# Designing a nanobody against glucose 1-dehydrogenase

Target, glucose 1-dehydrogenase from Pseudomonadota: MHSTALPLLDLSGRVALVTGGASGIGRATAQALAAQGARVIVADINESGGWETADSIGTAAGFVHLDVTDETAWCRALDYVISTESRLDILANVAGIGLGGDFEDLALADWNRLMAVNATGPFLGCKHAIRAIAGSGRPGAIINVGSIAAERAAPDLVAYCASKGALRMLSKSVALHCAHKGYPIRCNAIHPTYVDSEMLDPIADLYGSRDSMIAAMSKLVPLGRLAKPADIAAAVVFLASDAAGMITGTELFVDGGQTAGMPPAHFG

Starting nanobody, numbered sequentially along the chain: QLQLVESGGGLVQAGGSLRLSCTASGSTSIAGWFRQGPGKEREFVAVIDLYVGITYYVDSVKGRFTISRDNAKNTLYLQMNSLKSEDTAVYYCAAVRYGLISETYWGKGTRVTVSS

This is the structural model for those sequences.
């Protein structure tokens, strides 16, 4: 008798669906999962960016258009995954939007849009993916990308914090639901700090340069830098792998220590 | 469309002070000041960023200029102290409107002249 040890983070034979895969964390996540042997379906409303991600991976990737706020679109996307790949093993809910400003000026329509993308979207993903993952006959994983804003609030991020708080608790309840039903599906959240991605480009303009923005924002992170999309993607790979086999209903802060203690600026 | 209107510019003696105002037609999430001196390109001066709760300044104005805001009036301020002749410029307000971050908006500018 002999056994062959697989690499700890090997995802060969698994199929992943990654929302928000056209850019930023989602693109890096799709690339990192594929680098570990997964087949990856990139999902986004941005078709050109989504195909750019799929093309960067090659024959192990495809693309499906998905507005995460549309339940019918979720059903079609999951049908597409099953029809082309025969299975789904991993769901990464990465799609999200940011919103900030004065709480008293927050329009209800903007609140509803933020909640729809950041909370309702992952809810629909979890709800519909559970049946597809359970039907594949292997242990599966759901990873929800939240934010440090789920743990530490800010006065000008009321709606954003609410949406990420909702996602945080959704992740825990989905994990317990799967365990209660006897589904071999783990569900965990990742809470990033500030991530250096294209979504920050308009913000970088207001700092005069990206270098100035990074210098200013890095002072808030104990490790002294912003997260890269790859830092988040690595956490997704770990949580999706068998190395995380006893990890469910929990959270992983990928924040350079930002939420571990009191912020230095508040003592200053 | 977000509209930004600067005011408060004028002629001031070196060592003096001025306070610039920028009134926005709606809420902003990140706002700042830029300036363009005679014969120069527009350069960054200061930003106030509501997403991370910080202010940031170009080195040449640190300790002399203070950016602040009044959310009730949708107004951004730049308090400029210990003015120098090299601070002579047209000062522009810039902002990203409240909501989805997608586009930077600019005011038309207000002139500051620092005489020695």
């Amino acid at each position: 008798m002999h056994s062959t040890a697989l690499p700890l983070l090997d995802l060969s034979g698994r199929v992943a669906l990654v929302t928000g895969g056209a850019s930023g964390i989602g693109r890096a996540t799709a690339q990192a999962l594929a680098a570990q042997g997964a087949r990856v379906i990139v999902a986004d409303i941005n078709e050109s960016g989504g195909w750019e991600t799929a093309d960067s991976i090659g024959t192990a990737a495809g693309f499906v258009h998905l507005d995460v706020t549309d339940e019918t679109a979720w059903c079609r996307a999951l049908d597409y995954v099953i029809s082309t790949e025969s299975r789904l093993d991993i769901l990464a809910n990465v799609a999200g939007i940011g919103l900030g400003g004065d709480f008293e000026d927050l329009a209800l329509a903007d609140w509803n849009r933020l909640m729809a993308v950041n909370a309702t979207g992952p809810f629909l993903g979890c709800k519909h993916a559970i049946r597809a993952i359970a039907g594949s006959g292997r242990p599966g994983a759901i990873i929800n990308v939240g934010s440090i804003a789920a743990e530490r609030a800010a006065p000008d991020l009321v709606a954003y914090c609410a949406s990420k708080g909702a996602l945080r608790m959704l992740s825990k309840s989905v994990a317990l639901h799967c365990a209660h039903k006897g589904y071999p599906i783990r569900c965990n959240a990742i809470h990033p700090t500030y991530v250096d991605s294209e979504m920050l480009d308009p913000i970088a303009d207001l700092y005069g340069s990206r270098d100035s923005m990074i210098a200013a924002m890095s002072k808030l992170v104990p490790l002294g830098r912003l997260a890269k999309p790859a830092d988040i993607a690595a956490a997704v790979v770990f949580l999706a792998s068998d190395a995380a086999g006893m990890i469910t209903g929990t959270e992983l802060f990928v924040d350079g220590g930002q939420t571990a203690g009191m912020p230095p600026a508040h003592f200053g | 469309q977000l509209q930004l209107v600067e005011s408060g510019g004028g002629l001031v003696q070196a060592g003096g002070s001025l306070r610039l105002s920028c009134t926005a037609s709606g809420s902003t999430s990140i706002a700042g000041w830029f300036r363009q001196g005679p014969g120069k390109e527009r350069e960054f001066v200061a930003v106030i960023d509501l997403y991370v709760g910080i202010t940031y300044y170009v080195d040449s104005v640190k300790g002399r200029f203070t950016i602040s805001r009044d959310n009730a009036k949708n107004t951004l301020y730049l308090q400029m102290n210990s003015l120098k002749s090299e601070d002579t410029a047209v000062y522009y307000c810039a902002a990203v409107r409240y909501g989805l971050i997608s586009e930077t908006y600019w005011g038309k500018g207000t002139r500051v002249t620092v005489s020695s």

All structures and binding effects described here are predicted by computation, and none is measured.

## Step 1: Y51T

With the starting nanobody as the template, what does Y51T do?

Prediction: The variant is a better predicted binder and becomes the template. Binder Y51 hydrogen-bonds to the backbone of target G100 and lies against G100 and L157. The smaller T51 keeps only L157, while binder I54 gains target M217. Removing the ring may let this loop settle more comfortably.

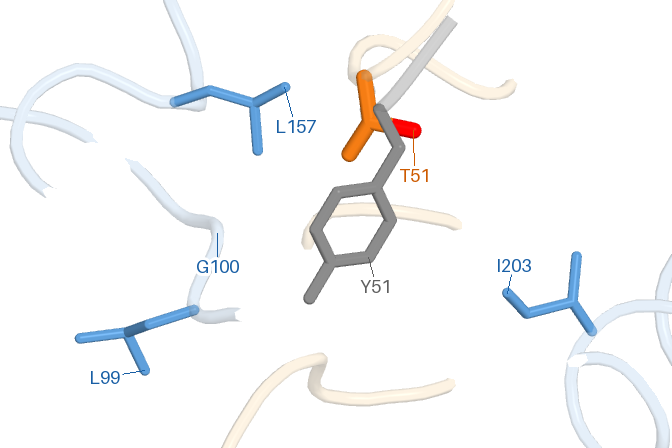
Y51T near target G100 and L157, with the old side chain gray, the new one orange and target residues blue. Here and below, any dashes link polar atoms that lie close in one sampled model; the text counts only contacts that most of the models share.

## Step 2: S29H and D49N

How does the template respond to S29H with D49N?

Prediction: Predicted binding is weaker, so neither change is kept. Binder H29 and T51 gain hydrogen bonds to target D156, but N49 loses the bond that D49 makes to target Y207. Nearby contacts with target L157, Y194 and M217 also disappear. A carboxylate may suit the tyrosine hydroxyl better than an amide does, though either change could be responsible.

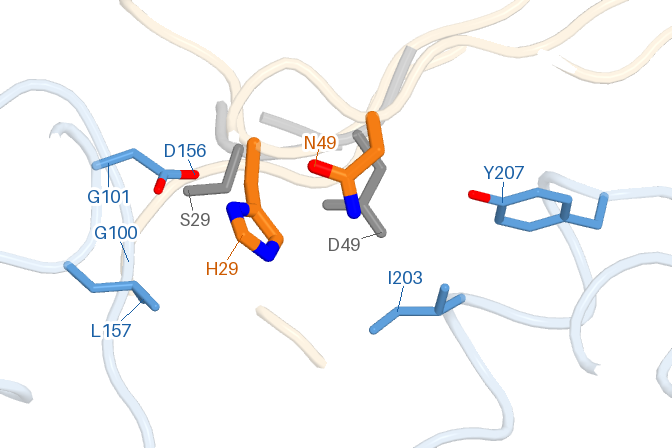
S29H and D49N with target D156 and Y207.

## Step 3: S27D, I30L and V96A

What follows from combining S27D, I30L and V96A?

Prediction: The variant comes out far behind in the prediction and is dropped. It has no reliable bound arrangement, so only the old contacts offer clues. Binder S27 bonds to the backbone of target D102, whose charge might repel an aspartate. Binder I30 and V96 both touch target L206, so replacing them could loosen that hydrophobic fit.

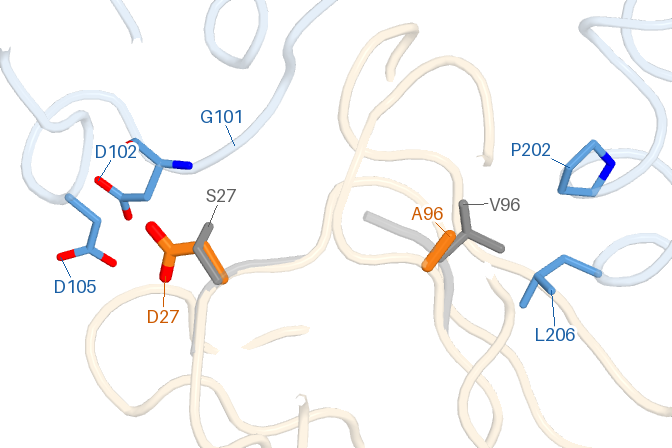
S27D and V96A laid onto the template's pose, near target D102, P202 and L206.

## Step 4: S27Y and A95K

How do S27Y and A95K fare together?

Prediction: Predicted affinity is lower, and the template stands. Binder Y27 rests against target G101 and D102 but gives up the serine's backbone hydrogen bond. Binder position 95 only grazes target L206 with either side chain. The lost bond is a plausible cost, but an effect of the lysine cannot be excluded.

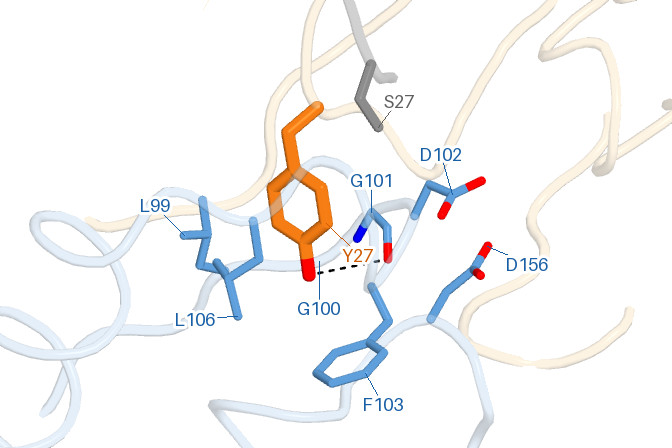
S27Y beside target G101 and D102.

## Step 5: D49W

What happens when D49W puts a large aromatic in place of an acid?

Prediction: Predicted binding is far weaker, and D49 stays. Binder W49 reaches target Y194 and M217 but abandons Y207, including the hydrogen bond. Binder V52 and I54 lose their own contacts with Y194 and M217, respectively, which suggests that the tryptophan displaces its neighbours as well as removing a useful polar link.

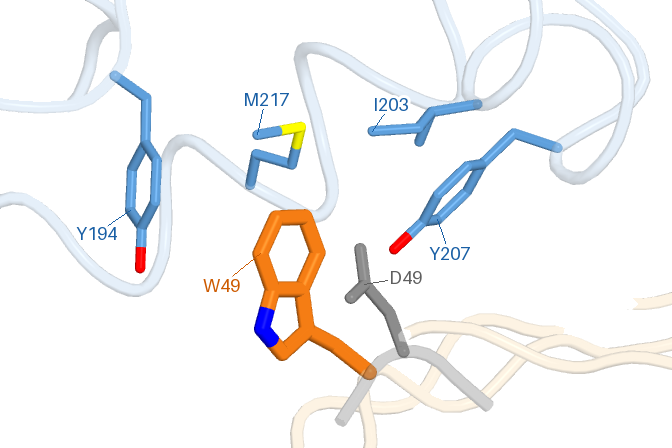
D49W among target Y194, Y207 and M217.

## Step 6: T28Y and V96Y

What is the effect of adding tyrosines through T28Y and V96Y?

Prediction: The variant is about level in silico and is not adopted. Binder Y28 finds no lasting partner. Y96 extends the valine's contact with target L206 to P202 and I203, while binder L100 loses target I97. The gains and the loss may cancel.

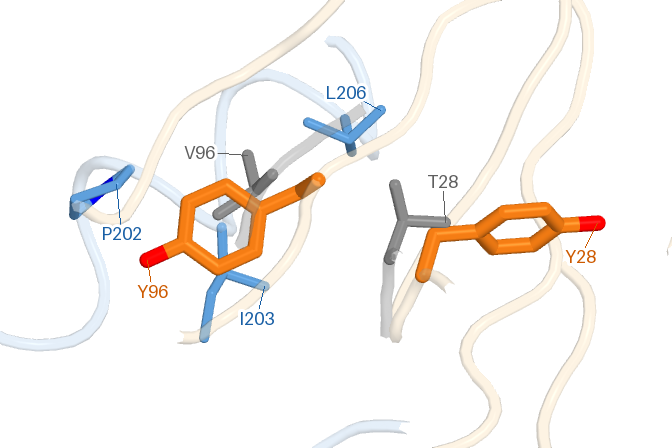
V96Y and T28Y, with target P202, I203 and L206.

## Step 7: S27T, I54T and Y98F

Where do S27T, I54T and Y98F leave the design?

Prediction: It underperforms in silico, so the template is retained. Binder T54 gives up nearly all of the isoleucine's contact with target Y207, A216, M217 and L220. Binder T27 lacks the serine's bond to target D102, and binder D49 loses its bond to Y207. New hydrogen bonds, from binder S29 to target D156 and between the backbones of binder F98 and target G100, apparently do not compensate. Lost hydrophobic packing at 54 is a likely contributor, though it is not isolated.

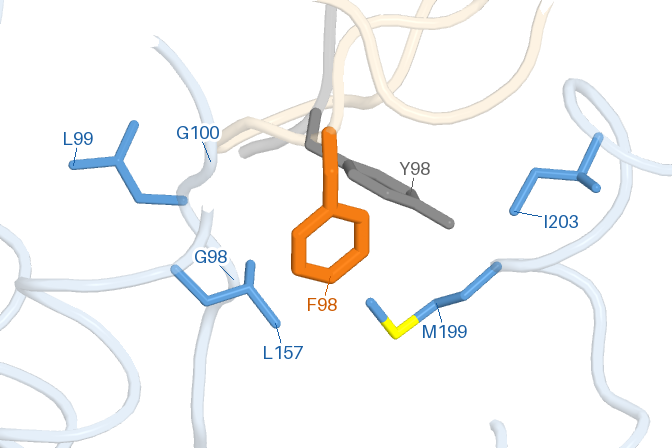
Y98F near target G98, G100 and M199.

## Step 8: I54L

What does moving a side-chain branch with I54L do?

Prediction: Predicted affinity is essentially unchanged, and I54 remains. Both isomers touch target Y207, A216, M217 and L220, so this patch seems to accept either shape of a medium-sized hydrophobic side chain.

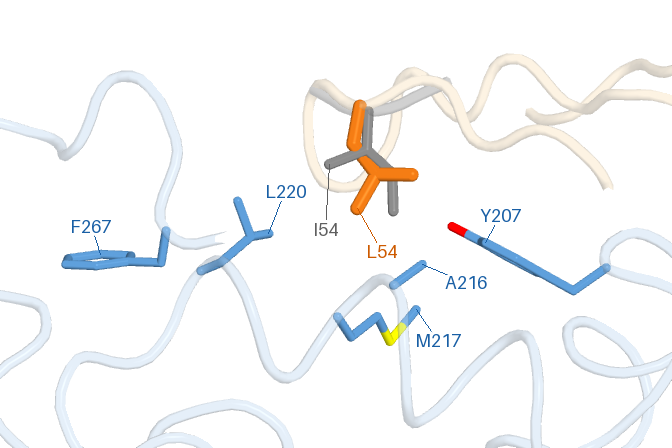
I54L with target Y207, A216, M217 and L220.

## Step 9: V47L

How does the extra carbon of V47L affect the design?

Prediction: This is a far poorer predicted binder, and V47 is retained. Binder V47 sits against target L206 and Y207, whereas the variant cannot be placed on the target with confidence. The space may be too tight for leucine, but no modelled contacts confirm this.

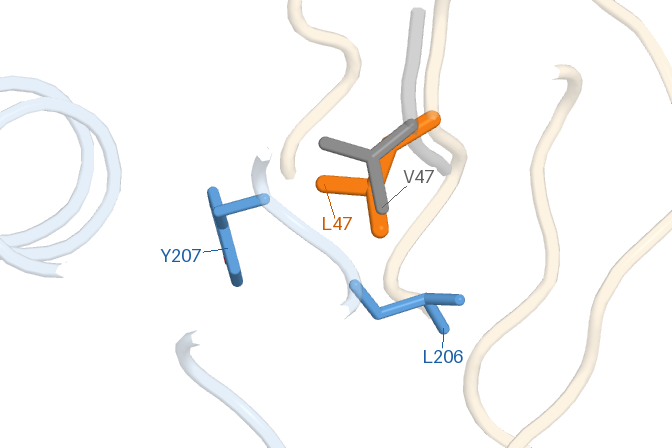
V47L beside target L206 and Y207.

## Step 10: L50K

What comes of introducing a positive charge with L50K?

Prediction: Predicted binding is about the same, so the template keeps L50. Binder L50 leans on target D156, while K50 only brushes it. No salt bridge appears, showing that a nearby opposite charge does not guarantee one.

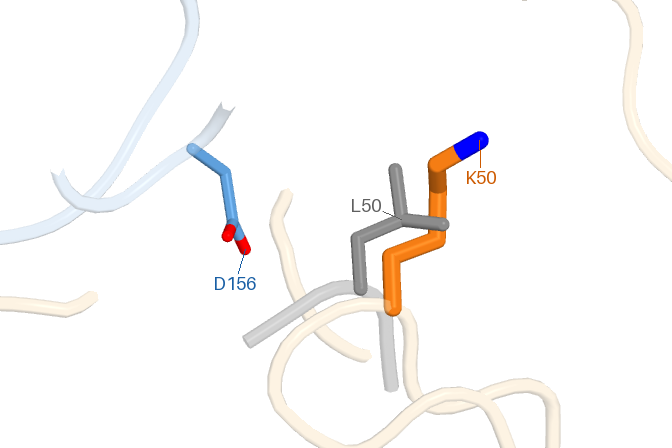
L50K next to target D156.

## Step 11: S27Y, T28I and D49N

How does the combination of S27Y, T28I and D49N compare?

Prediction: Predicted affinity is far lower, and all three changes are discarded. The bound position is too uncertain to assign new contacts. In the template, binder S27 and D49 hydrogen-bond to target D102 and Y207, respectively, while binder T28 scarcely meets target D156. Both bonds may be lost here, as each is in an earlier variant carrying S27Y or D49N.

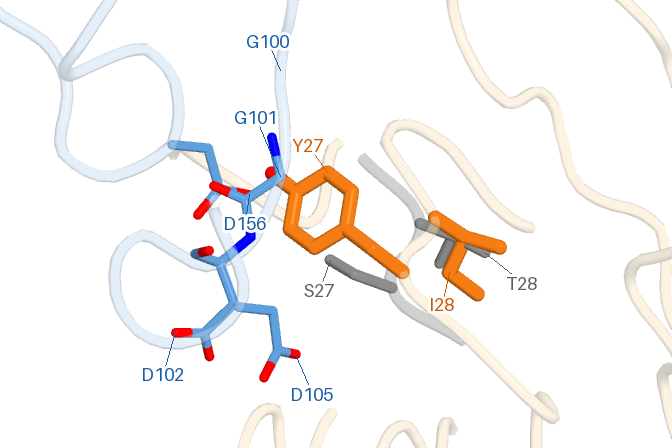
S27Y and T28I laid onto the template's pose, near target D102 and D156.

## Step 12: L100F and T104N

What do L100F and T104N do as a pair?

Prediction: The variant comes out ahead in the prediction and becomes the template, with Y51T retained. Binder F100 keeps the leucine's contacts with target I97 and R113 and adds L99, D110 and L114. Binder N104 trades the threonine's contact with target L206 for a hydrogen bond to D205. Elsewhere, binder S29 bonds to target D156, binder T51 leaves target L157, and binder K62 approaches the like-charged target K219. Broader ring packing, the new bonds or both could explain the gain.

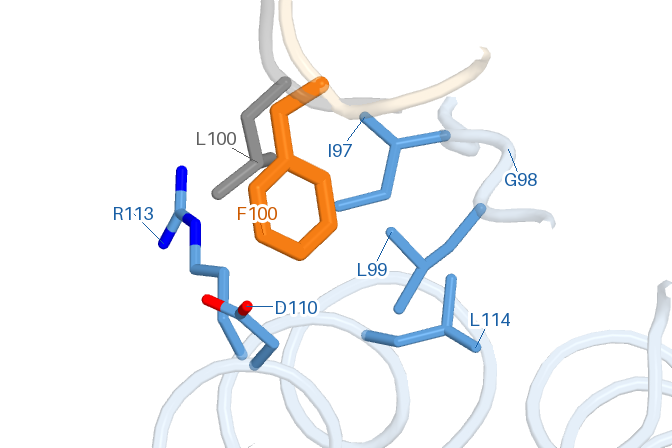
L100F among target I97, L99, D110, R113 and L114.

## Step 13: Y98E

What results when Y98E exchanges a ring for a carboxylate?

Prediction: The design underperforms in silico, and Y98 stays. Binder Y98 lies against target G98, L99, G100 and I203 and shares a backbone hydrogen bond with G100. E98 only skims G100 and I203, and binder I54 loses target Y207. This uncharged surface probably suits a flat ring better than an acid that prefers water.

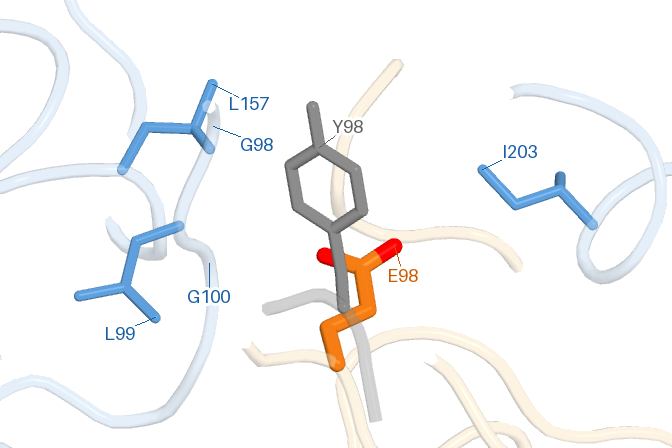
Y98E with target G98, L99, G100 and I203.

## Step 14: S29N, I30V and V52A

How does the template fare with S29N, I30V and V52A?

Prediction: Predicted binding is stronger, and all three changes are kept. Binder N29 preserves the bond to target D156, V30 keeps target L206 but loses I203, and A52 largely withdraws from target Y194, M217 and L220. These contacts alone do not explain the gain. Elsewhere, binder S27 and T51 form hydrogen bonds to the target's D102 backbone and D156, respectively, and binder K62 is no longer near target K219. Smaller side chains may permit a better overall fit, but no single change can be credited.

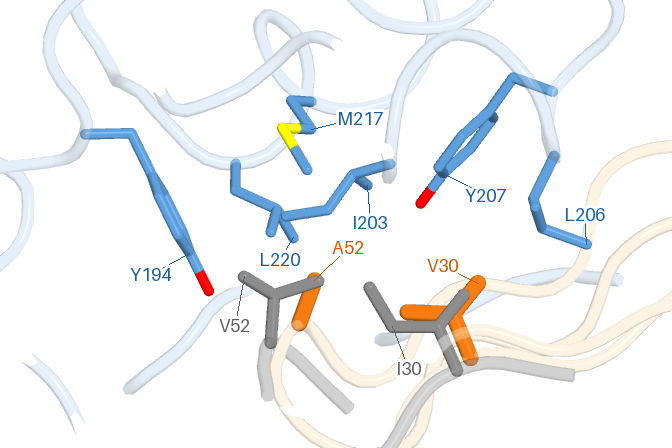
V52A and I30V with target Y194, I203, L206, M217 and L220.

## The resulting design

The best design carries S29N, I30V, Y51T, V52A, L100F and T104N. It is a far better predicted binder than the starting nanobody, with moderate confidence in its modelled interface.

Final sequence: QLQLVESGGGLVQAGGSLRLSCTASGSTNVAGWFRQGPGKEREFVAVIDLTAGITYYVDSVKGRFTISRDNAKNTLYLQMNSLKSEDTAVYYCAAVRYGFISENYWGKGTRVTVSS

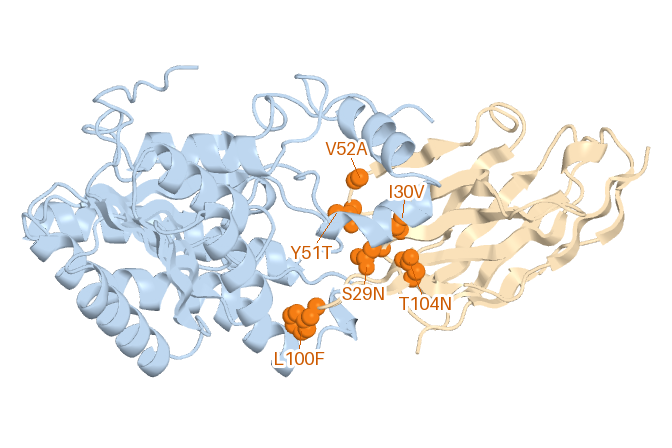
The whole final complex, with the target pale blue, the binder pale orange and the side chains that differ from the start as orange spheres.

## What this target wants from a binder

The predictions favor a close hydrophobic fit around target L206 and Y207, supplied by binder V30, F34, F44, V47, Y56 and V96. They also favor isoleucine or leucine at binder 54 against target A216, M217 and L220, and a ring at binder 98 along target G100. Binder F100, spanning target I97 to L114, is favored in combination with N104.

Around this core, the favored design uses short polar side chains for hydrogen bonds: binder D49 to target Y207, S27 to the target D102 backbone, N29 and T51 to target D156, and N104 to target D205.

The predictions argue against leucine at binder 47, tryptophan at 49, tyrosine at 51 and glutamate at 98. Replacing S27, or using N49 or T54, also looks unfavorable, though that evidence comes only from combined changes. Extra contact does not by itself raise predicted affinity, and smaller side chains can do well where the hydrogen bonds survive.